# Trials on a minibinder for an ASCH domain-containing protein

The target was an ASCH domain-containing protein.

Target sequence: MKPLKLVLTDHWFEEIKSGHKTHEYRNFTPYWENRLQKFEFSQGYFVQFQKAYRKNPERMTFKIDNIRLVDGKNTDLHIDGLVFDIELGERIR

Starting minibinder: DERERIREFVEEELEQLLRMQKKMSPKDLFRAMVYFIRQVARRAKIHDDRDIFDNLRRLRRAFKQGNREKLLDAFREIIQSILRR

Predicted structure:
Amino acid sequence: MKPLKLVLTDHWFEEIKSGHKTHEYRNFTPYWENRLQKFEFSQGYFVQFQKAYRKNPERMTFKIDNIRLVDGKNTDLHIDGLVFDIELGERIR
Amino acid sequence: DERERIREFVEEELEQLLRMQKKMSPKDLFRAMVYFIRQVARRAKIHDDRDIFDNLRRLRRAFKQGNREKLLDAFREIIQSILRR
């Protein structure tokens, strides 16, 4: 099954790569609901991060341990409302 | 085991949702409840779409009544029904 593909800014890419950031967040919108609802969690699932939009960008792949709805106020999105919390597990590639 | 992990997920997420519901519009709360019911059912490996459809219909009916407490009560009943399986 194909991984979830997300593009990150240079800063957040490096924060995940270093292990300082173990959660990635997205707004609770119909767009993200559709993208994240299609994932099968029974066997584990993967996300591939791309470092910005550039020619031949660096990529890395992590296992997704869980997807939750959480209060976005204390996340790096700083949204007063619900956001998707993508909990990262083991790096694969 | 698997059922214990599902119960823990439900308890954590339900607590979070209940803390947040006062700040949410009725429409956003309903969307979150539908998403949550589907996720719990999926984790519990419930493959009978008839049961999920019936549960979501009951939730939608409660939503149309415009009473937040009735909506919350319906939601709790649906989640407990799924967990009893």

All structures and binding effects described here were computed rather than measured, so however plausible, they remain predictions.

## Trial 1: R38M

R38M, in the binder's second helix, was predicted to be harmful relative to the starting design. Arg38 had only grazed the target's Gln37, yet with methionine the binder could not be placed reliably. So faint a contact did not explain the loss, and the starting design remained the current lead.

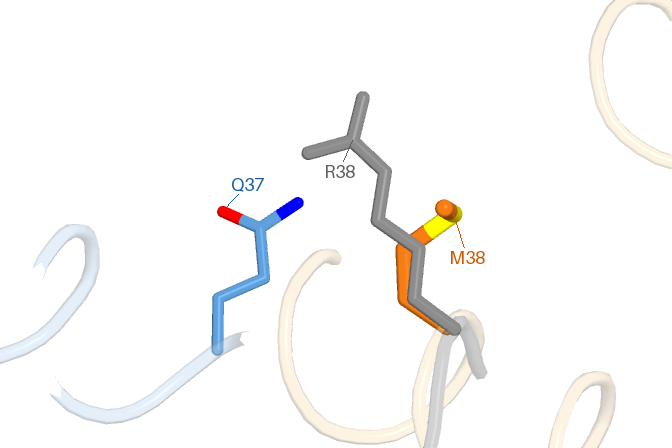
R38M near the target's Gln37, with the old side chain gray, the new one orange and target residues blue. The close-ups each come from a single predicted structure, whose polar contacts are dashed; the text follows the consensus of the predictions, so the two can differ.

## Trial 2: E12N, E13Y and R31N

With E12N and E13Y in the first helix and R31N in the second, predicted affinity was much lower. No dependable pose emerged. The binder's Glu12 had made no lasting contact, but Glu13 had rested against the target's Arg68 and hydrogen-bonded to the Leu69 backbone. Binder Arg31 had lain against the target's Phe28 and Pro30 and formed a salt bridge with Glu33, which short, neutral asparagine could not reproduce. The blame could not be assigned to any single change.

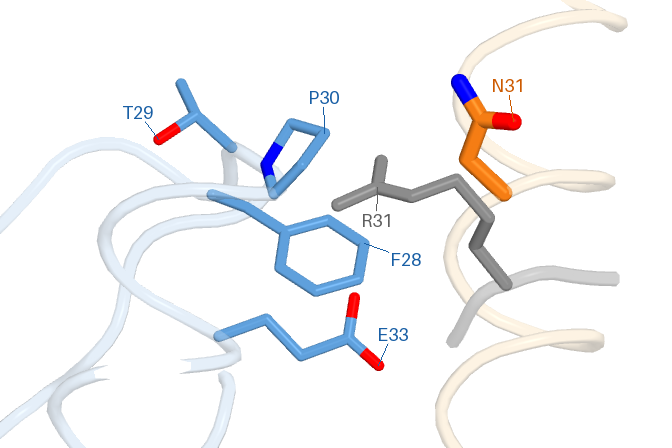
R31N with the target's Phe28, Thr29, Pro30 and Glu33.

## Trial 3: A32E

A32E, in the second helix, came out far behind in the prediction. The binder's Ala32 had sat against the target's Phe28, and the glutamate variant had no convincing placement. A larger, charged side chain probably fitted poorly where a methyl group had met an aromatic ring.

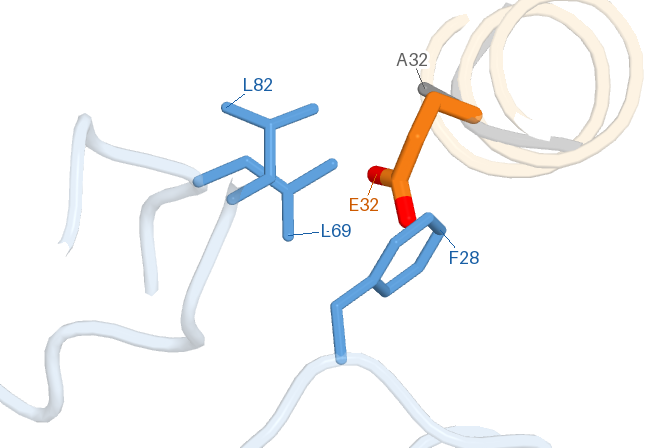
A32E laid onto the earlier design's pose, with the target's Phe28, Leu69 and Leu82.

## Trial 4: E13K, A32I and R43L

The combination of E13K, A32I and R43L was predicted to bind far worse. Its position on the target was uncertain, and each change was a plausible cause. Lysine put a positive charge where binder Glu13 had met the target's Arg68. Isoleucine added bulk where Ala32 had touched the target's Phe28. Leucine could not make the hydrogen bond from Arg43, in the second helix, to the target's Asn66.

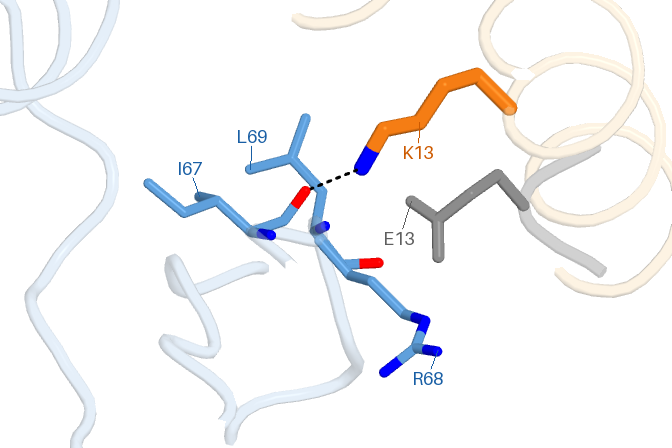
E13K with the target's Ile67, Arg68 and Leu69.

## Trial 5: R38H

R38H made the modelled interaction weaker. The binder's His38 leaned on the target's Phe41, whereas arginine had only brushed Gln37, so gaining a contact was not enough. Since methionine had also fallen short, arginine's charge or reach may have mattered in a way the contacts did not reveal.

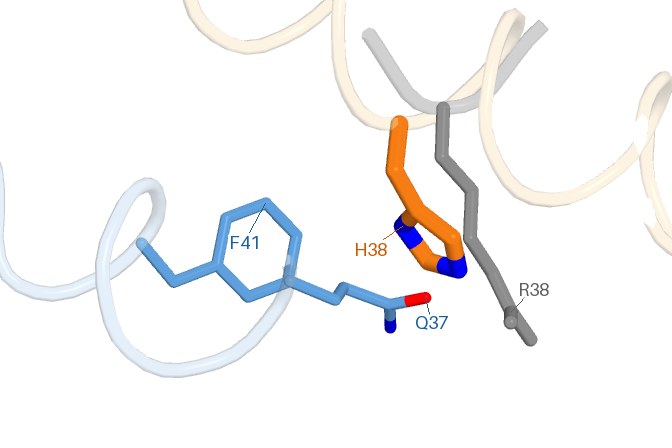
R38H with the target's Gln37 and Phe41.

## Trial 6: K23H

K23H, in the first helix, was predicted to be harmless but brought no gain. The binder's Lys23 had formed a salt bridge with the target's Asp80, while histidine found no regular partner. The bridge therefore seemed dispensable, as ion pairs exposed to water often are. The change was not kept.

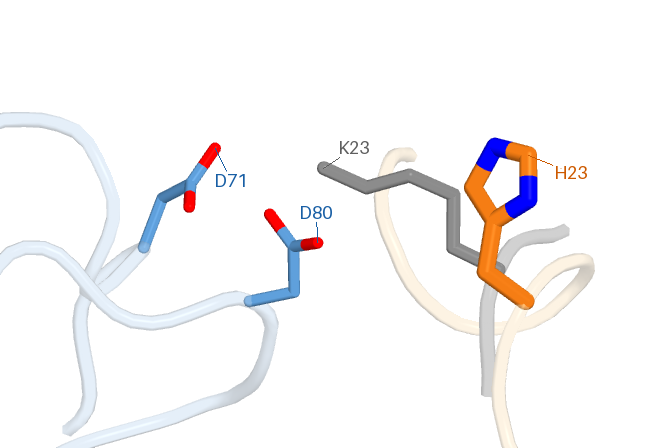
K23H with the target's Asp71 and Asp80.

## Trial 7: E13Q

Predicted affinity was higher with E13Q, and this variant became the current lead. Like glutamate, the binder's Gln13 lay against the target's Arg68 and hydrogen-bonded to the Leu69 backbone. Nearby, binder Gln16 lost its hydrogen bond to the target's Asp71 backbone.

The contacts offered no clear reason for the gain. A neutral amide of the same length can both donate and accept hydrogen bonds and is easier to bury than a carboxylate, which may have suited this strand.

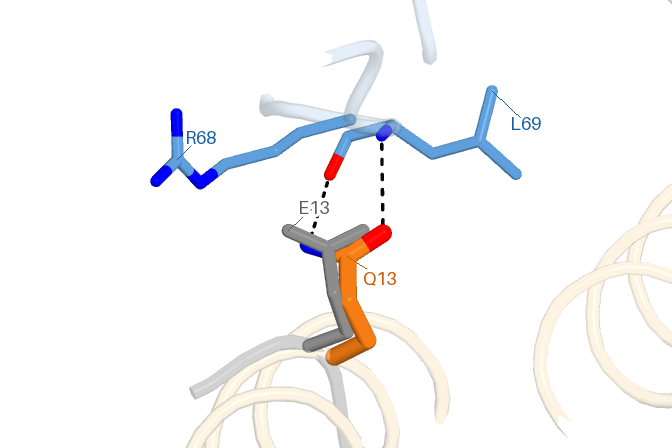
E13Q with the target's Arg68 and Leu69.

## Trial 8: R31H

R31H was predicted to bind worse than the current lead. The binder's Arg31 had stretched across the target's Phe28, Thr29 and Pro30, hydrogen-bonding to the Phe28 backbone and pairing with Glu33. Histidine still touched Phe28 but gave up the other packing and the backbone bond, and an ordinary hydrogen bond replaced the salt bridge. The site appeared to favor both the length and the charge of arginine.

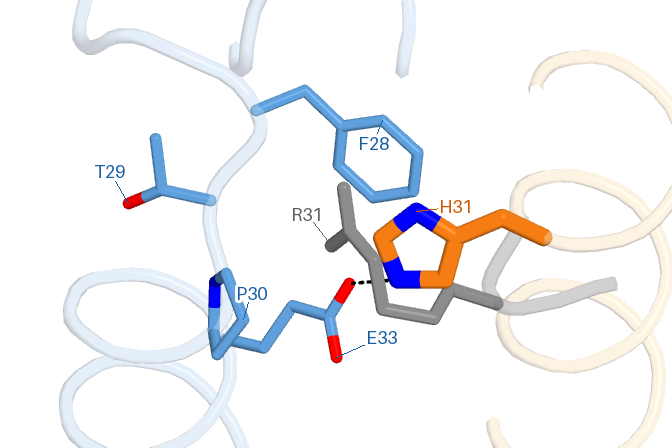
R31H with the target's Phe28, Thr29, Pro30 and Glu33.

## Trial 9: E2H and D54R

E2H, near the binder's N-terminus, and D54R, in its third helix, together came out ahead in the prediction. Both entered the current lead. His2 only skimmed the target's Phe41, as glutamate had, and position 54 had no consistent target contact before or after.

The differences lay elsewhere: binder Ile6 and Phe9 now packed against the target's Phe41, and binder Gln39 hydrogen-bonded to the target's Gln37 backbone. The pair may have shifted how the helices sat or helped by removing negative charge, but neither change was tested alone.

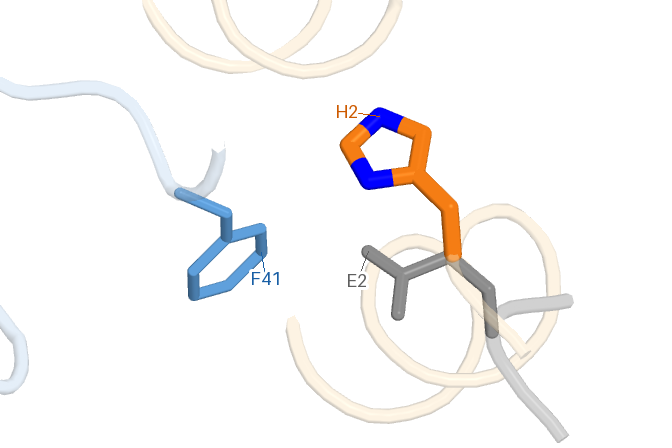
E2H with the target's Phe41.

## Trial 10: M24H and R42L

The modelled interaction got weaker with M24H and R42L. In the loop after the binder's first helix, His24 kept methionine's contact with the target's Leu82 and added Gly81. In the second helix, Arg42 had hydrogen-bonded to the target's Gln37 backbone and lain along Gln37, Lys38 and Glu40, whereas leucine scarcely reached Gln37. Binder Arg5, Ile6 and Phe9 also came away from the target's Phe41. The lost contacts pointed toward R42L, though the trial did not isolate it.

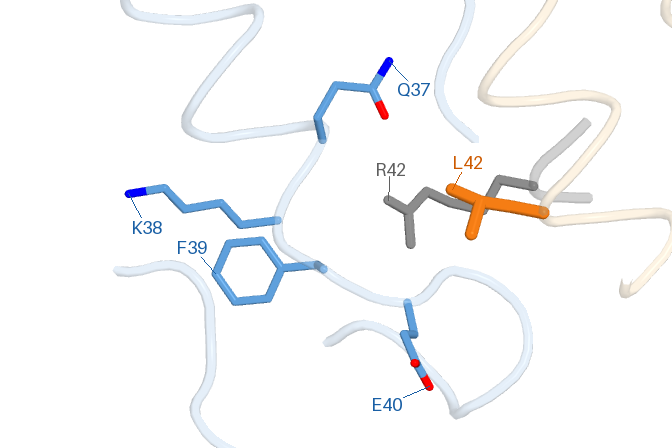
R42L with the target's Gln37, Lys38, Phe39 and Glu40.

## Trial 11: K45P

K45P, in the loop after the second helix, was predicted to be very harmful. The binder's Lys45 had hydrogen-bonded to the target's Ser42, and the proline variant had no trustworthy pose. Proline has no hydrogen-bond donor and restricts the backbone, so it may have distorted the turn as well as removing the bond.

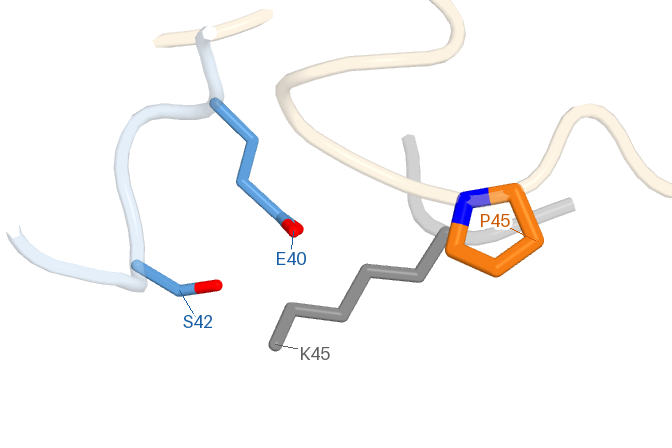
K45P laid onto the earlier design's pose, with the target's Glu40 and Ser42.

## Trial 12: Y35H

Y35H, midway along the second helix, left predicted affinity far lower. The binder's Tyr35 had nestled among the target's Phe28, Glu33, Gln37, Leu69 and Phe84. Histidine retained the hydrophobic partners and hydrogen-bonded to Glu33 and Glu40, but no longer packed against Glu33 or Gln37. Binder Arg42 picked up the target's Phe41, while Arg5, Ile6 and Phe9 lost it. A smaller, more polar ring probably filled this largely hydrophobic site poorly, despite its new hydrogen bonds.

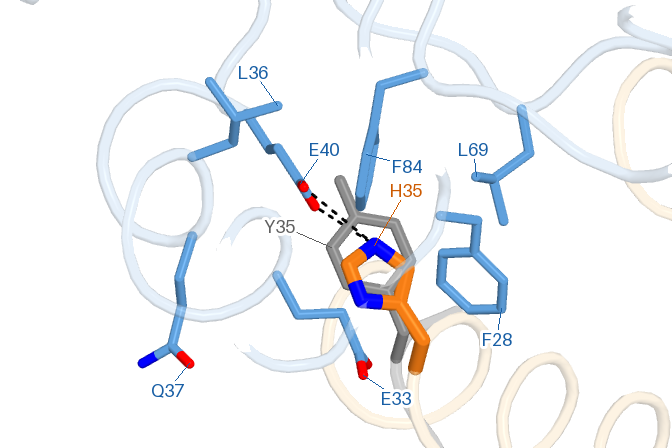
Y35H with the target's Phe28, Glu33, Leu36, Gln37, Glu40, Leu69 and Phe84.

## Trial 13: Y35W

Y35W was predicted to be helpful and was carried into the current lead. The binder's Trp35 kept tyrosine's contacts with the target's Glu33, Leu69 and Phe84, and traded Phe28 and Gln37 for Ile67. Binder Arg31 gained packing against the target's Glu33 and Arg38 against Gln37, while Arg42 lost its packing against Glu40. Taken with the histidine result, this suggested that the site rewarded a large, hydrophobic ring.

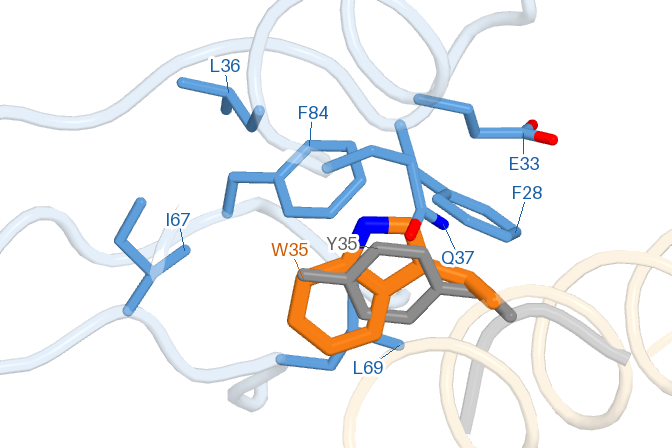
Y35W with the target's Phe28, Glu33, Leu36, Gln37, Ile67, Leu69 and Phe84.

## Trial 14: R5K and R43L

R5K, in the first helix, and R43L made the modelled interaction much weaker. The binder's Arg5 had rested on the target's Phe41, which lysine hardly touched. Arg43 had contacted the target's Phe39 and Phe41 and hydrogen-bonded to Asn66 and the Ile67 backbone; leucine kept only Phe41.

Binder Phe9 gained the target's Asn66, but binder Arg38 and Gln39 lost their hold on the target's Gln37, and Arg42 on Lys38. Both variants containing R43L had fared badly, which suggested that arginine's hydrogen bonds mattered, although other changes accompanied it each time.

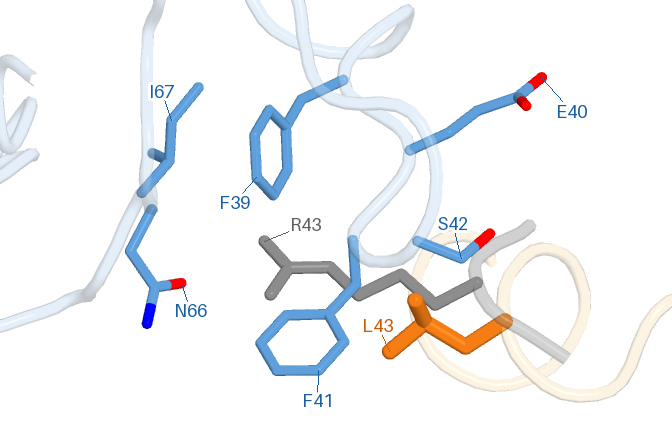
R43L with the target's Phe39, Glu40, Phe41, Ser42, Asn66 and Ile67.

## Trial 15: Q16V, D28T and D49E

The variant with Q16V, D28T and D49E was predicted to bind better and became the current lead. In the binder's first helix, Val16 met the target's Val70, as glutamine had, but with a wholly nonpolar side chain. In the second, Thr28 settled against the target's Phe28, which aspartate had only grazed. Position 49, in the third helix, made no sustained target contact in either form. Less polar residues against hydrophobic partners were a plausible explanation, but the credit belonged to the set.

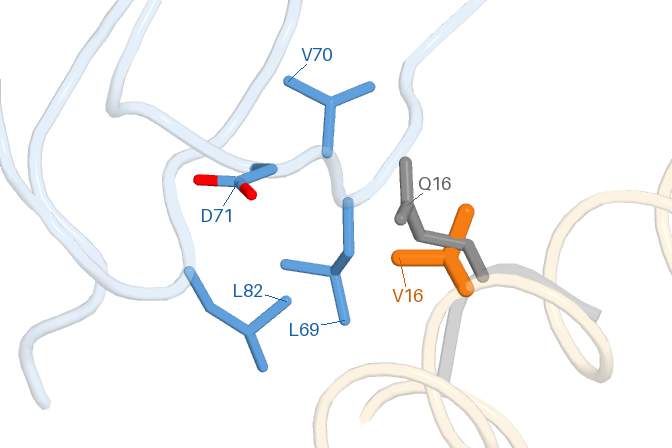
Q16V with the target's Leu69, Val70, Asp71 and Leu82.

## Trial 16: F9Y and R42Y

F9Y and R42Y left predicted affinity about the same and were not kept. In the binder's first helix, Phe9 had been at the fringe of the target's Asn66 and Ile67; tyrosine pressed against Asn66 and hydrogen-bonded to the Ile67 backbone. Binder Tyr42 kept arginine's contact with the target's Glu40 and moved the backbone hydrogen bond from Gln37 to Glu40, but lost Lys38 and Phe39. Gains and losses may have cancelled.

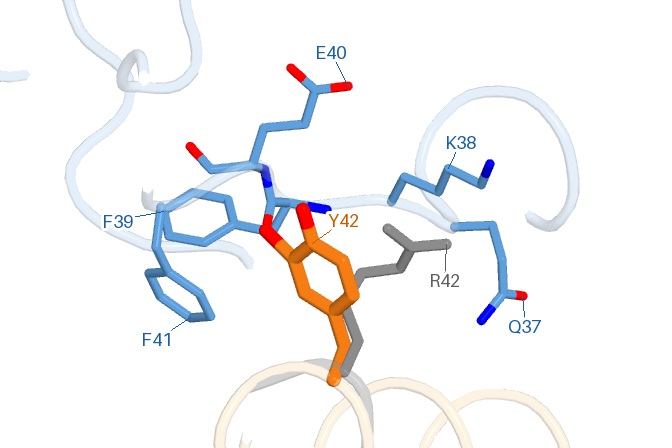
R42Y with the target's Gln37, Lys38, Phe39, Glu40 and Phe41.

## The resulting design

The best design overall came from trial 15 and carried E2H, E13Q, Q16V, D28T, Y35W, D49E and D54R. It was predicted to bind far better than the starting design, with a confidently modelled interface.

Final sequence: DHRERIREFVEEQLEVLLRMQKKMSPKTLFRAMVWFIRQVARRAKIHDERDIFRNLRRLRRAFKQGNREKLLDAFREIIQSILRR

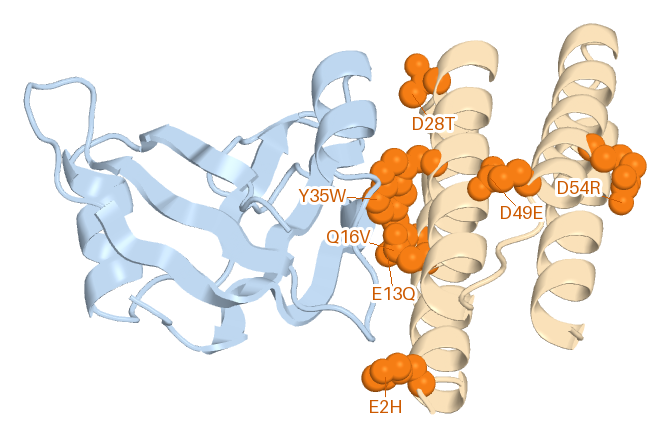
The whole final complex, with the target pale blue, the binder pale orange and side chains that differ from the start as orange spheres.

## What the target wants from a binder

The predictions favored a hydrophobic center, with a large aromatic side chain at binder position 35, preferably tryptophan, against the target's Ile67, Leu69 and Phe84. Around it, binder Ala32 and Thr28 met the target's Phe28, Val16 met Val70, and Leu17, Met20 and Met24 covered Leu82. Binder His2, Arg5 and Ile6 gathered at the target's Phe41, and variants that lost packing there came out behind.

Among polar contacts, the predictions favored binder Gln13 at the target's Leu69 backbone, Arg31 at Phe28 and Glu33, and Lys45 at Glu40 and Ser42. Binder Arg43, bonded to the target's Asn66 and Ile67, also looked worth keeping on less direct evidence, as did Arg38 despite its sparse contacts. There was more freedom at binder position 23, and at 9 and 42 when both became tyrosine.

The predictions argued against histidine at binder positions 31, 35 and 38, methionine at 38, glutamate at 32 and proline at 45. Leucine at 42 or 43 and added bulk at 32 were also suspect, though never tested apart from other changes.